# Designing a minibinder against ThiS

The target is the sulfur carrier protein ThiS from Castellaniella.

Target sequence: MNPDDTNPTPNIITVHVNGQPLTVPAGSSLLQVLTHLTAGAEEVDSGRIATALNGQHIARGLRDQTLLTQGDHITTFEPITGG

Starting binder sequence: VNMAELYTPEIAQEAKEEIEILQEVLKNAKDPKTKAKTKKMIKEFSKDLKEILEHVKEKEKKRGLKNN

A model of the two together, with the target as the first chain:
Amino acid sequence: MNPDDTNPTPNIITVHVNGQPLTVPAGSSLLQVLTHLTAGAEEVDSGRIATALNGQHIARGLRDQTLLTQGDHITTFEPITGG
Amino acid sequence: VNMAELYTPEIAQEAKEEIEILQEVLKNAKDPKTKAKTKKMIKEFSKDLKEILEHVKEKEKKRGLKNN
């Protein structure tokens, strides 16, 4: 009809970050998602972020090799400044 | 690639630092539900750290056995 989508396979997946759905390219890494989310938000450089994927800890140094799949759930924790 | 193959002492140190982040969150939490949630996460992260440390120790044993 109209969409001349030249790519019949799905190119996006849906993951959840702190309970909020987010669509990202298929094959995205945890690092890419976190970097994208923090680039436009408040503090991008908060290297003090703890992250869990599906309830399992993922160390910072492993984020770039942790590939996401459809329906993954990401939880982040940041220390409270001023607290 | 097997994630355990990537376990290094630096990865273990990062896990320790992230547990410290959770402990800081726990100290600042005033709500009992938030405290309980954070304590549970500390337990999960600590379990992972223990597995990382065991893997690092095992790899060091294997390398220490063979080195000409």

All structures and binding outcomes here are computed predictions, not laboratory measurements.

## Trial 1: E14L, L22Y and D48Q

In helix 2 of the starting binder, E14 hydrogen-bonds to the backbone of target R60 and G61, and L22 rests against target F77. In helix 3, D48 hydrogen-bonds to target H57.

The triple mutant is predicted to bind far worse, so the starting design remains the parent. The variant cannot be placed reliably on the target. Leucine's inability to form the side-chain hydrogen bonds of E14 may contribute, but the three effects cannot be separated.

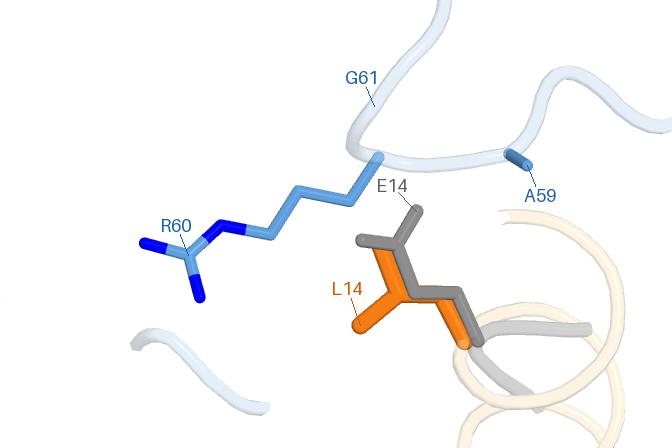
E14L overlaid on the parent's pose near target A59, R60 and G61, with the old side chain gray, the new one orange and target residues blue. Throughout, dashed lines are the polar contacts of just the one model drawn; a bond that most other predictions lack is treated as absent in the text.

## Trial 2: E18D

Binder E18, in helix 2, touches target A50, hydrogen-bonds to target H57 and the R60 backbone, and forms a salt bridge with target R63.

Shortening it to aspartate is predicted to be helpful, and this variant becomes the parent. D18 keeps the hydrogen bond to H57 and lies against both A50 and H57, giving up R60 and R63. Nearby, binder E17 gains a salt bridge with target R60. The shorter acid probably lets the helix settle more comfortably on this surface.

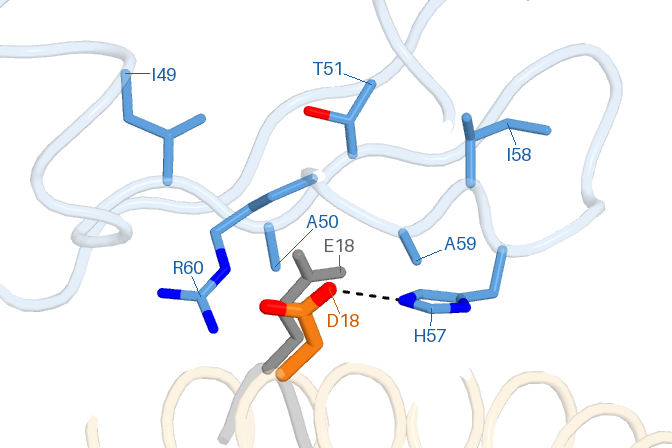
E18D with target A50, H57, R60 and their neighbors.

## Trial 3: D18W

Tryptophan replaces binder D18, the helix 2 residue that contacts target A50 and H57.

The calculation strongly disfavors the mutation, and D18 stays. No dependable bound arrangement emerges. A large indole ring likely finds too little room here, and it cannot accept a hydrogen bond as the carboxylate can.

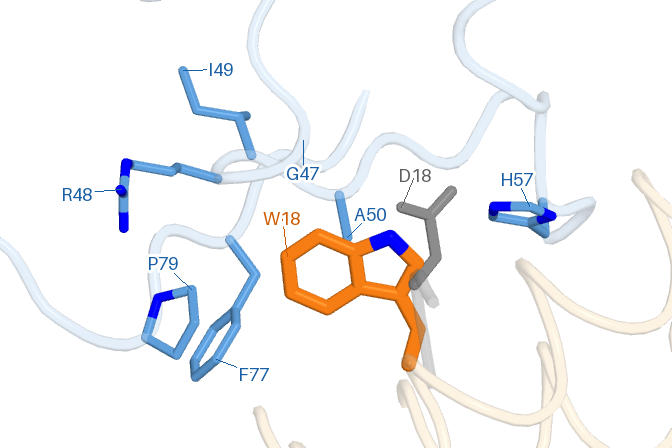
D18W with target residues including A50, H57 and F77.

## Trial 4: F45A

Binder F45, in helix 3, lays its ring against target A52 and H57. Alanine leaves only a methyl group.

This variant is predicted to bind better and becomes the parent. A45 still touches H57, while binder M41 gains contact with that histidine and binder D48 hydrogen-bonds to its side chain again. Binder L22 also reaches target A50. The ring may have been keeping its neighbors from fitting around H57.

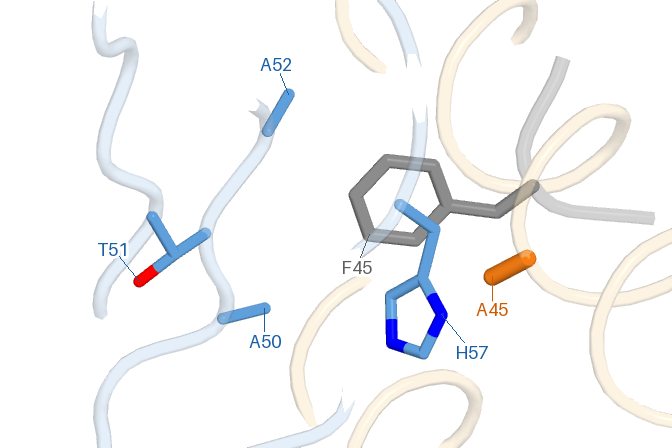
F45A beside target A50, T51, A52 and H57.

## Trial 5: M3I, I11E and N28R

Binder M3, in helix 1, contacts target L62 and Q65. In helix 2, I11 sits against target G61 and L62, while N28 only grazes target I80.

Together the mutations are predicted to be very harmful, and none is kept. R28 hydrogen-bonds to the backbone of target P79, but I3 has no lasting contact and E11 merely skims the surface. Loss of nonpolar cover over target L62 is a plausible cause, though no single mutation can be blamed.

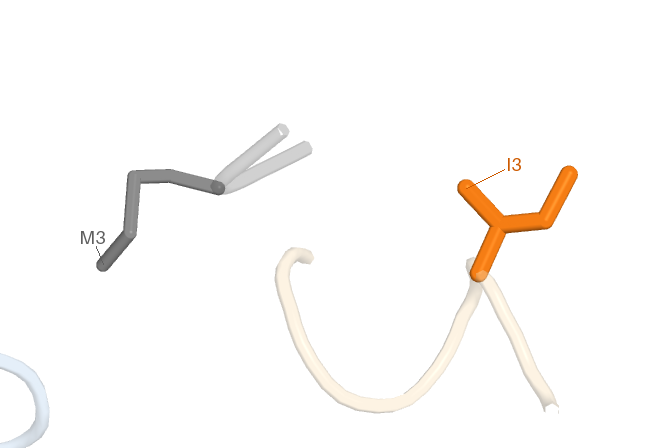
M3I, with the parent binder overlaid on the variant's pose.

## Trial 6: E44V

Binder E44, in helix 3, makes only glancing contact with target G55 and H57.

Valine is predicted to be harmless but brings no clear gain, so the parent keeps E44. V44 rests against target Q56, a contact that apparently adds too little to matter alone.

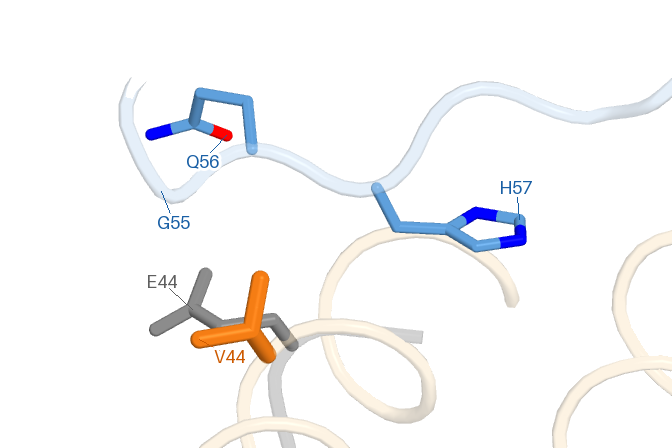
E44V next to target G55, Q56 and H57.

## Trial 7: A15V

Binder A15, in helix 2, lies just within reach of target H57. Valine adds two methyl groups.

The variant is predicted to bind worse and is set aside. V15 now presses on H57, but binder D48 loses its hydrogen bond and packing there, and binder Y7 loses target L62. The added bulk seems to displace more useful interactions than it supplies.

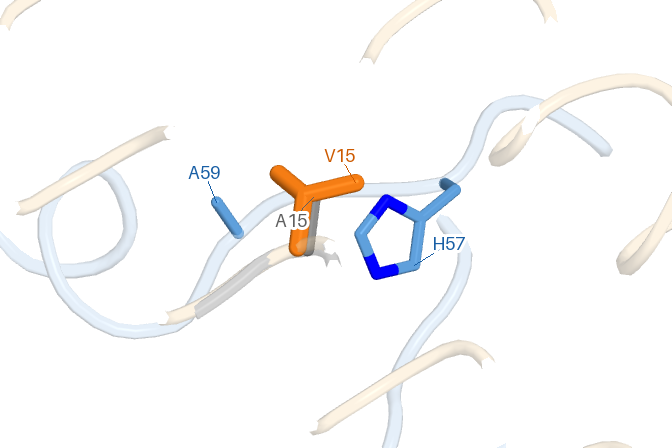
A15V near target H57 and A59.

## Trial 8: I21W, K37W and M41G

Binder I21, in helix 2, contacts target R48 and P79. In helix 3, K37 lies along target F77, and M41 spans target A52, H57 and F77.

This combination is heavily disfavored by the calculation, and the parent is unchanged. Without a trustworthy model of the complex, there are no new contacts to interpret. The tryptophans could crowd the interface, while glycine removes a side chain and tends to destabilize helices.

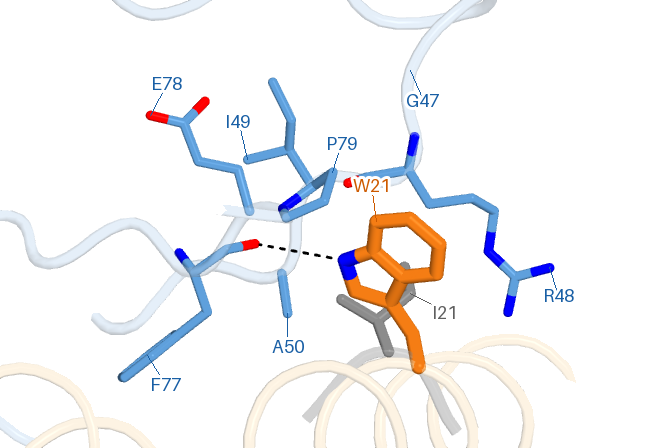
I21W with target residues including R48, F77 and P79.

## Trial 9: A45L

Leucine replaces binder A45, whose methyl group meets target H57 from helix 3.

Predicted binding is far worse, so alanine stays. L45 still touches H57, but binder D48 loses its hold on that residue and binder Y7 separates from target L62. Both leucine and phenylalanine rank below alanine here, which suggests that the space suits a small side chain.

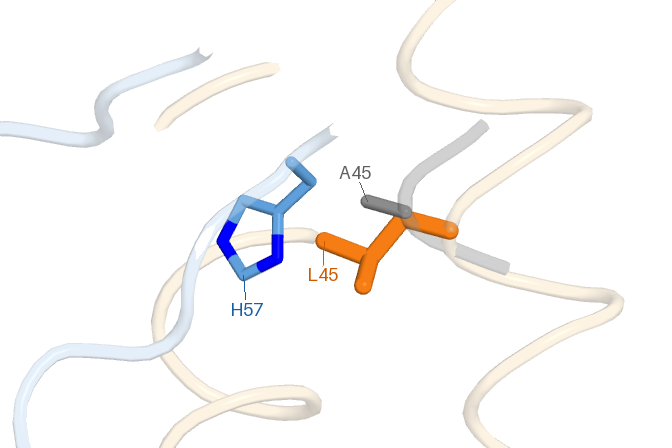
A45L beside target H57.

## Trial 10: N28K, E44V and D48P

Binder N28 brushes target I80, and binder E44 brushes target G55 and H57. Binder D48 both hydrogen-bonds to H57 and rests against it.

The set is predicted to be harmful and is not carried forward. K28 scarcely reaches target P79, V44 meets target Q56, and P48 makes no sustained contact. Since E44V alone is neutral, suspicion falls on the others, especially proline, which removes the hydrogen bond and can distort helix 3.

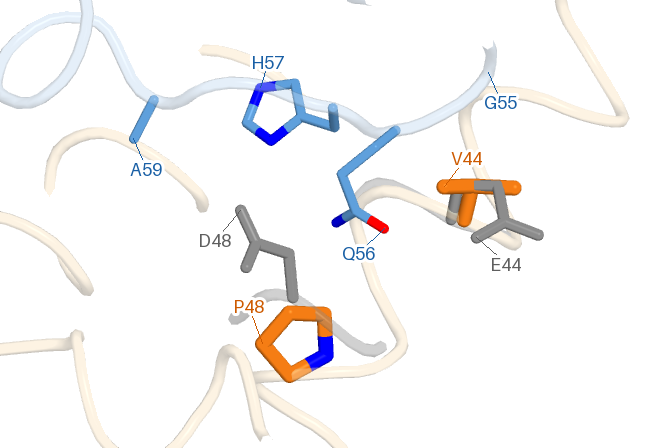
E44V and D48P with target G55, Q56, H57 and A59.

## Trial 11: D48Y

Here only binder D48 changes, exchanging the carboxylate that hydrogen-bonds to target H57 for a phenol ring.

The variant is predicted to bind much worse, and D48 is retained. Y48 lies against H57 without the hydrogen bond, and the salt bridge between binder E17 and target R60 disappears. Aromatic contact appears to be a poor substitute for the short acid's polar interaction.

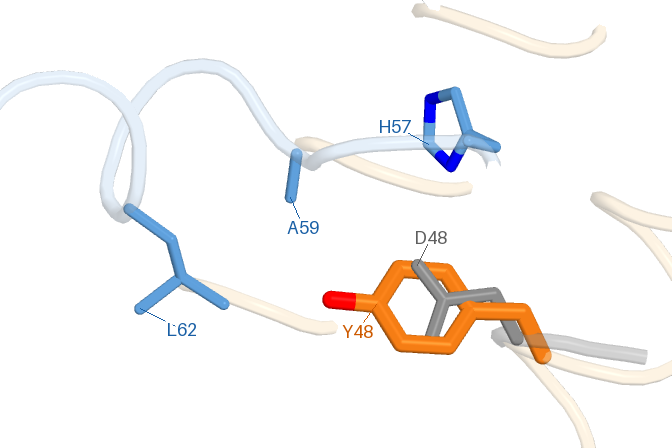
D48Y near target H57, A59 and L62.

## Trial 12: M3Y, I21K and D48Q

Each binder helix receives a mutation. In the parent, M3 contacts target L62 and Q65, I21 contacts target R48 and P79, and D48 hydrogen-bonds to target H57.

The calculation strongly disfavors the variant, leaving the parent in place. Yet all the new residues form hydrogen bonds: Y3 to target T66, K21 to the backbone of target G47, and Q48 to target H57. K21 also brings a positive charge close to target R60. That repulsion may outweigh the hydrogen bonds, although it is not tested separately.

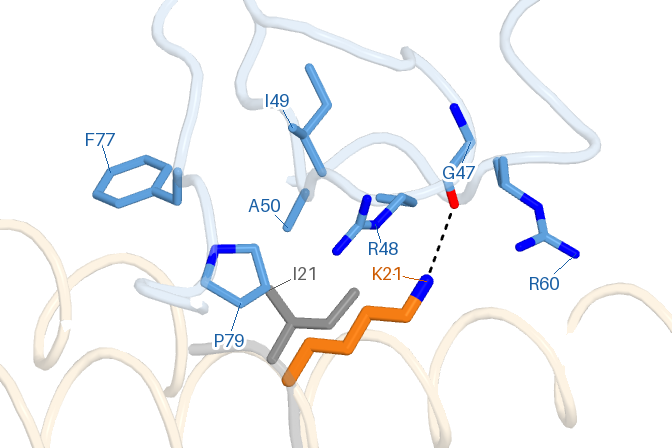
I21K among target residues including G47, R48, R60 and P79.

## Trial 13: I11Y

Binder I11, early in helix 2, covers target G61 and L62. Tyrosine is larger and has a polar tip.

The mutation is predicted to be harmful, so I11 stays. Y11 keeps those contacts and adds a hydrogen bond to the G61 backbone, but binder Y7 no longer rests on target L62, nor binder D48 on target H57. Accommodating the ring probably disturbs the fit elsewhere.

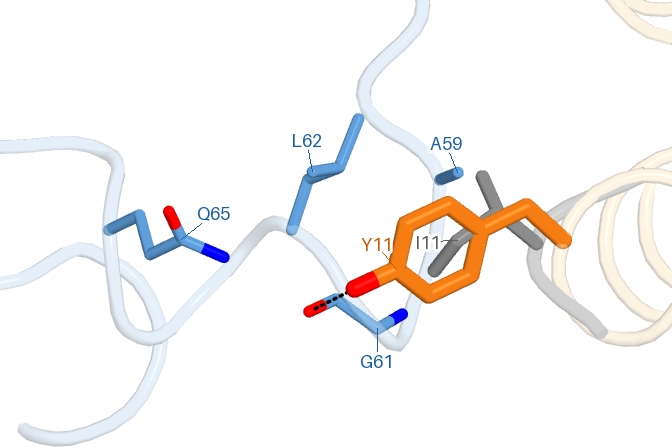
I11Y with target A59, G61, L62 and Q65.

## Trial 14: D48T

Threonine, which is polar but uncharged, replaces binder D48, the helix 3 hydrogen-bond partner of target H57.

This variant is predicted to bind worse and is dropped. T48 hardly reaches H57, and no other contacts change. The lost interaction with the histidine is therefore the simplest explanation.

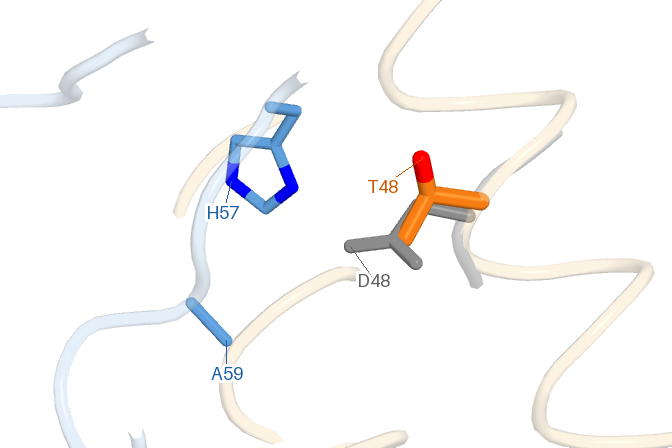
D48T beside target H57 and A59.

## Trial 15: L6I, L22I and D48N

Binder L6, in helix 1, touches target L62 and Q65, while binder L22 touches target A50 and F77. Binder D48 pairs with target H57. Each mutation roughly preserves size.

The combination is disfavored by the calculation, and the parent stands. Both isoleucines keep the leucines' partners, and N48 hydrogen-bonds to H57. However, binder Y7 loses target L62 and binder K37 loses target F77. Altered branching or the missing charge could be responsible; the contacts do not settle which.

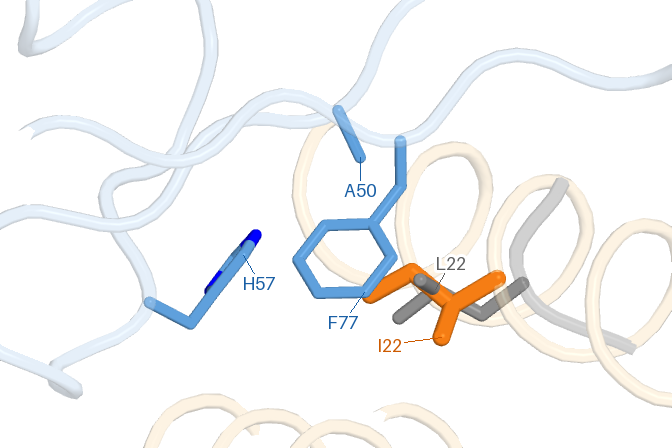
L22I with target A50, H57 and F77.

## Trial 16: M41N

Binder M41 extends from helix 3 across target A52, H57 and F77. Asparagine is shorter and more polar.

Predicted binding is about the same, and the parent keeps methionine. N41 retains only F77, while binder I21 gains target A50 and binder K37 gains target T75. These adjustments may offset the lost packing.

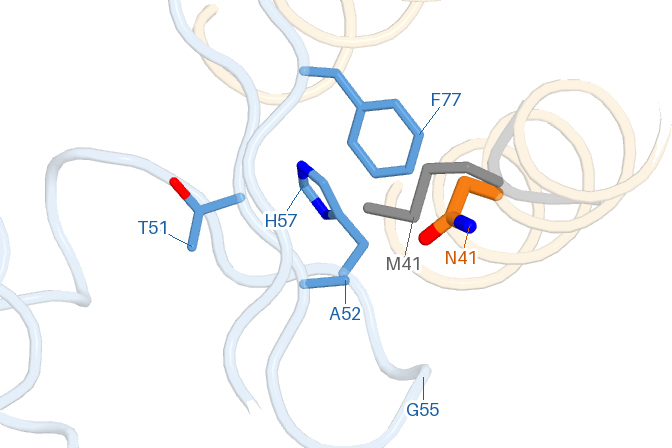
M41N near target residues including A52, H57 and F77.

## Trial 17: V1S, N28Q and E44V

Binder V1, at the N-terminus, has no persistent target contact. Binder N28 lightly touches target I80, as binder E44 does target G55 and H57.

The variant is predicted to bind far better, and all three mutations are kept. S1 remains without a steady partner. Q28 lies against target P79 and I80 and hydrogen-bonds to the I80 backbone, while V44 meets target Q56 and H57. Because E44V alone is neutral, glutamine's extra reach is a plausible contributor, but neither N28Q nor V1S is tested alone, and the mutations may act together.

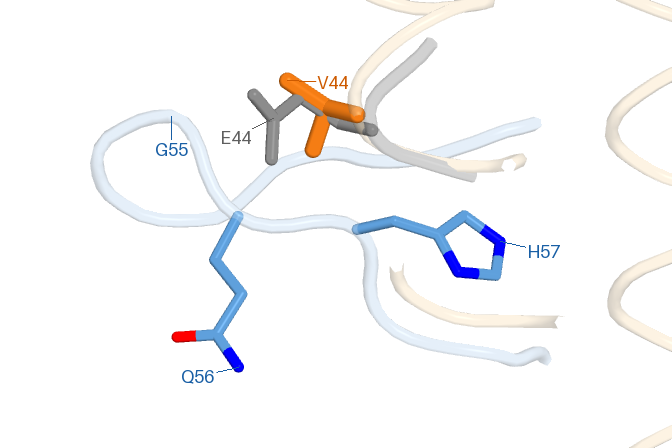
E44V alongside target G55, Q56 and H57.

## The final design and what ThiS wants from a binder

The highest-ranked design is that of trial 17, carrying V1S, E18D, N28Q, E44V and F45A. It is predicted to bind far better than the start, with a confidently modelled interface.

Final binder sequence: SNMAELYTPEIAQEAKEDIEILQEVLKQAKDPKTKAKTKKMIKVASKDLKEILEHVKEKEKKRGLKNN

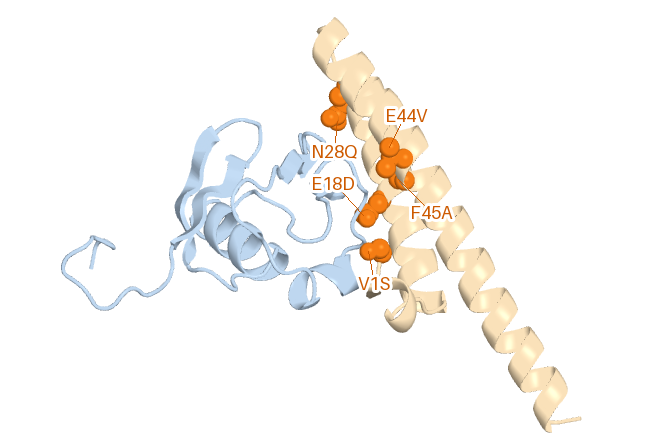
The whole final complex, with the target pale blue, the binder pale orange and the side chains that differ from the start as orange spheres.

The predictions favor a close fit of short side chains around target H57. Aspartates at binder positions 18 and 48 supply hydrogen bonds, while alanines at 15 and 45 appear to leave room for them. Single mutations support each of these choices. Nearby binder positions 41 and 44 are more tolerant, accepting asparagine and valine respectively with little predicted change.

On either side, the favored design covers nonpolar patches. Binder M3, L6, Y7 and I11 gather around target L62, while binder I21, L22, V25, K37, T38 and M41 cover the stretch from target F77 to P79. Binder Q28 extends this surface to target I80. Acidic side chains complete the interface: binder E14 hydrogen-bonds to the backbone of target R60 and G61, and binder E17 and E24 form salt bridges with target R60 and R48 respectively. Most of these roles rest on modelled contacts or combined mutations, so they are less certain.

The calculation disfavors extra bulk at binder positions 11, 15, 18 and 45, and every tested variant that replaces D48. More tentatively, it argues against an acid at position 11 or a positive charge at 21. Across the series, an added contact tends not to improve predicted binding when it comes at the expense of the fit around target H57 and L62.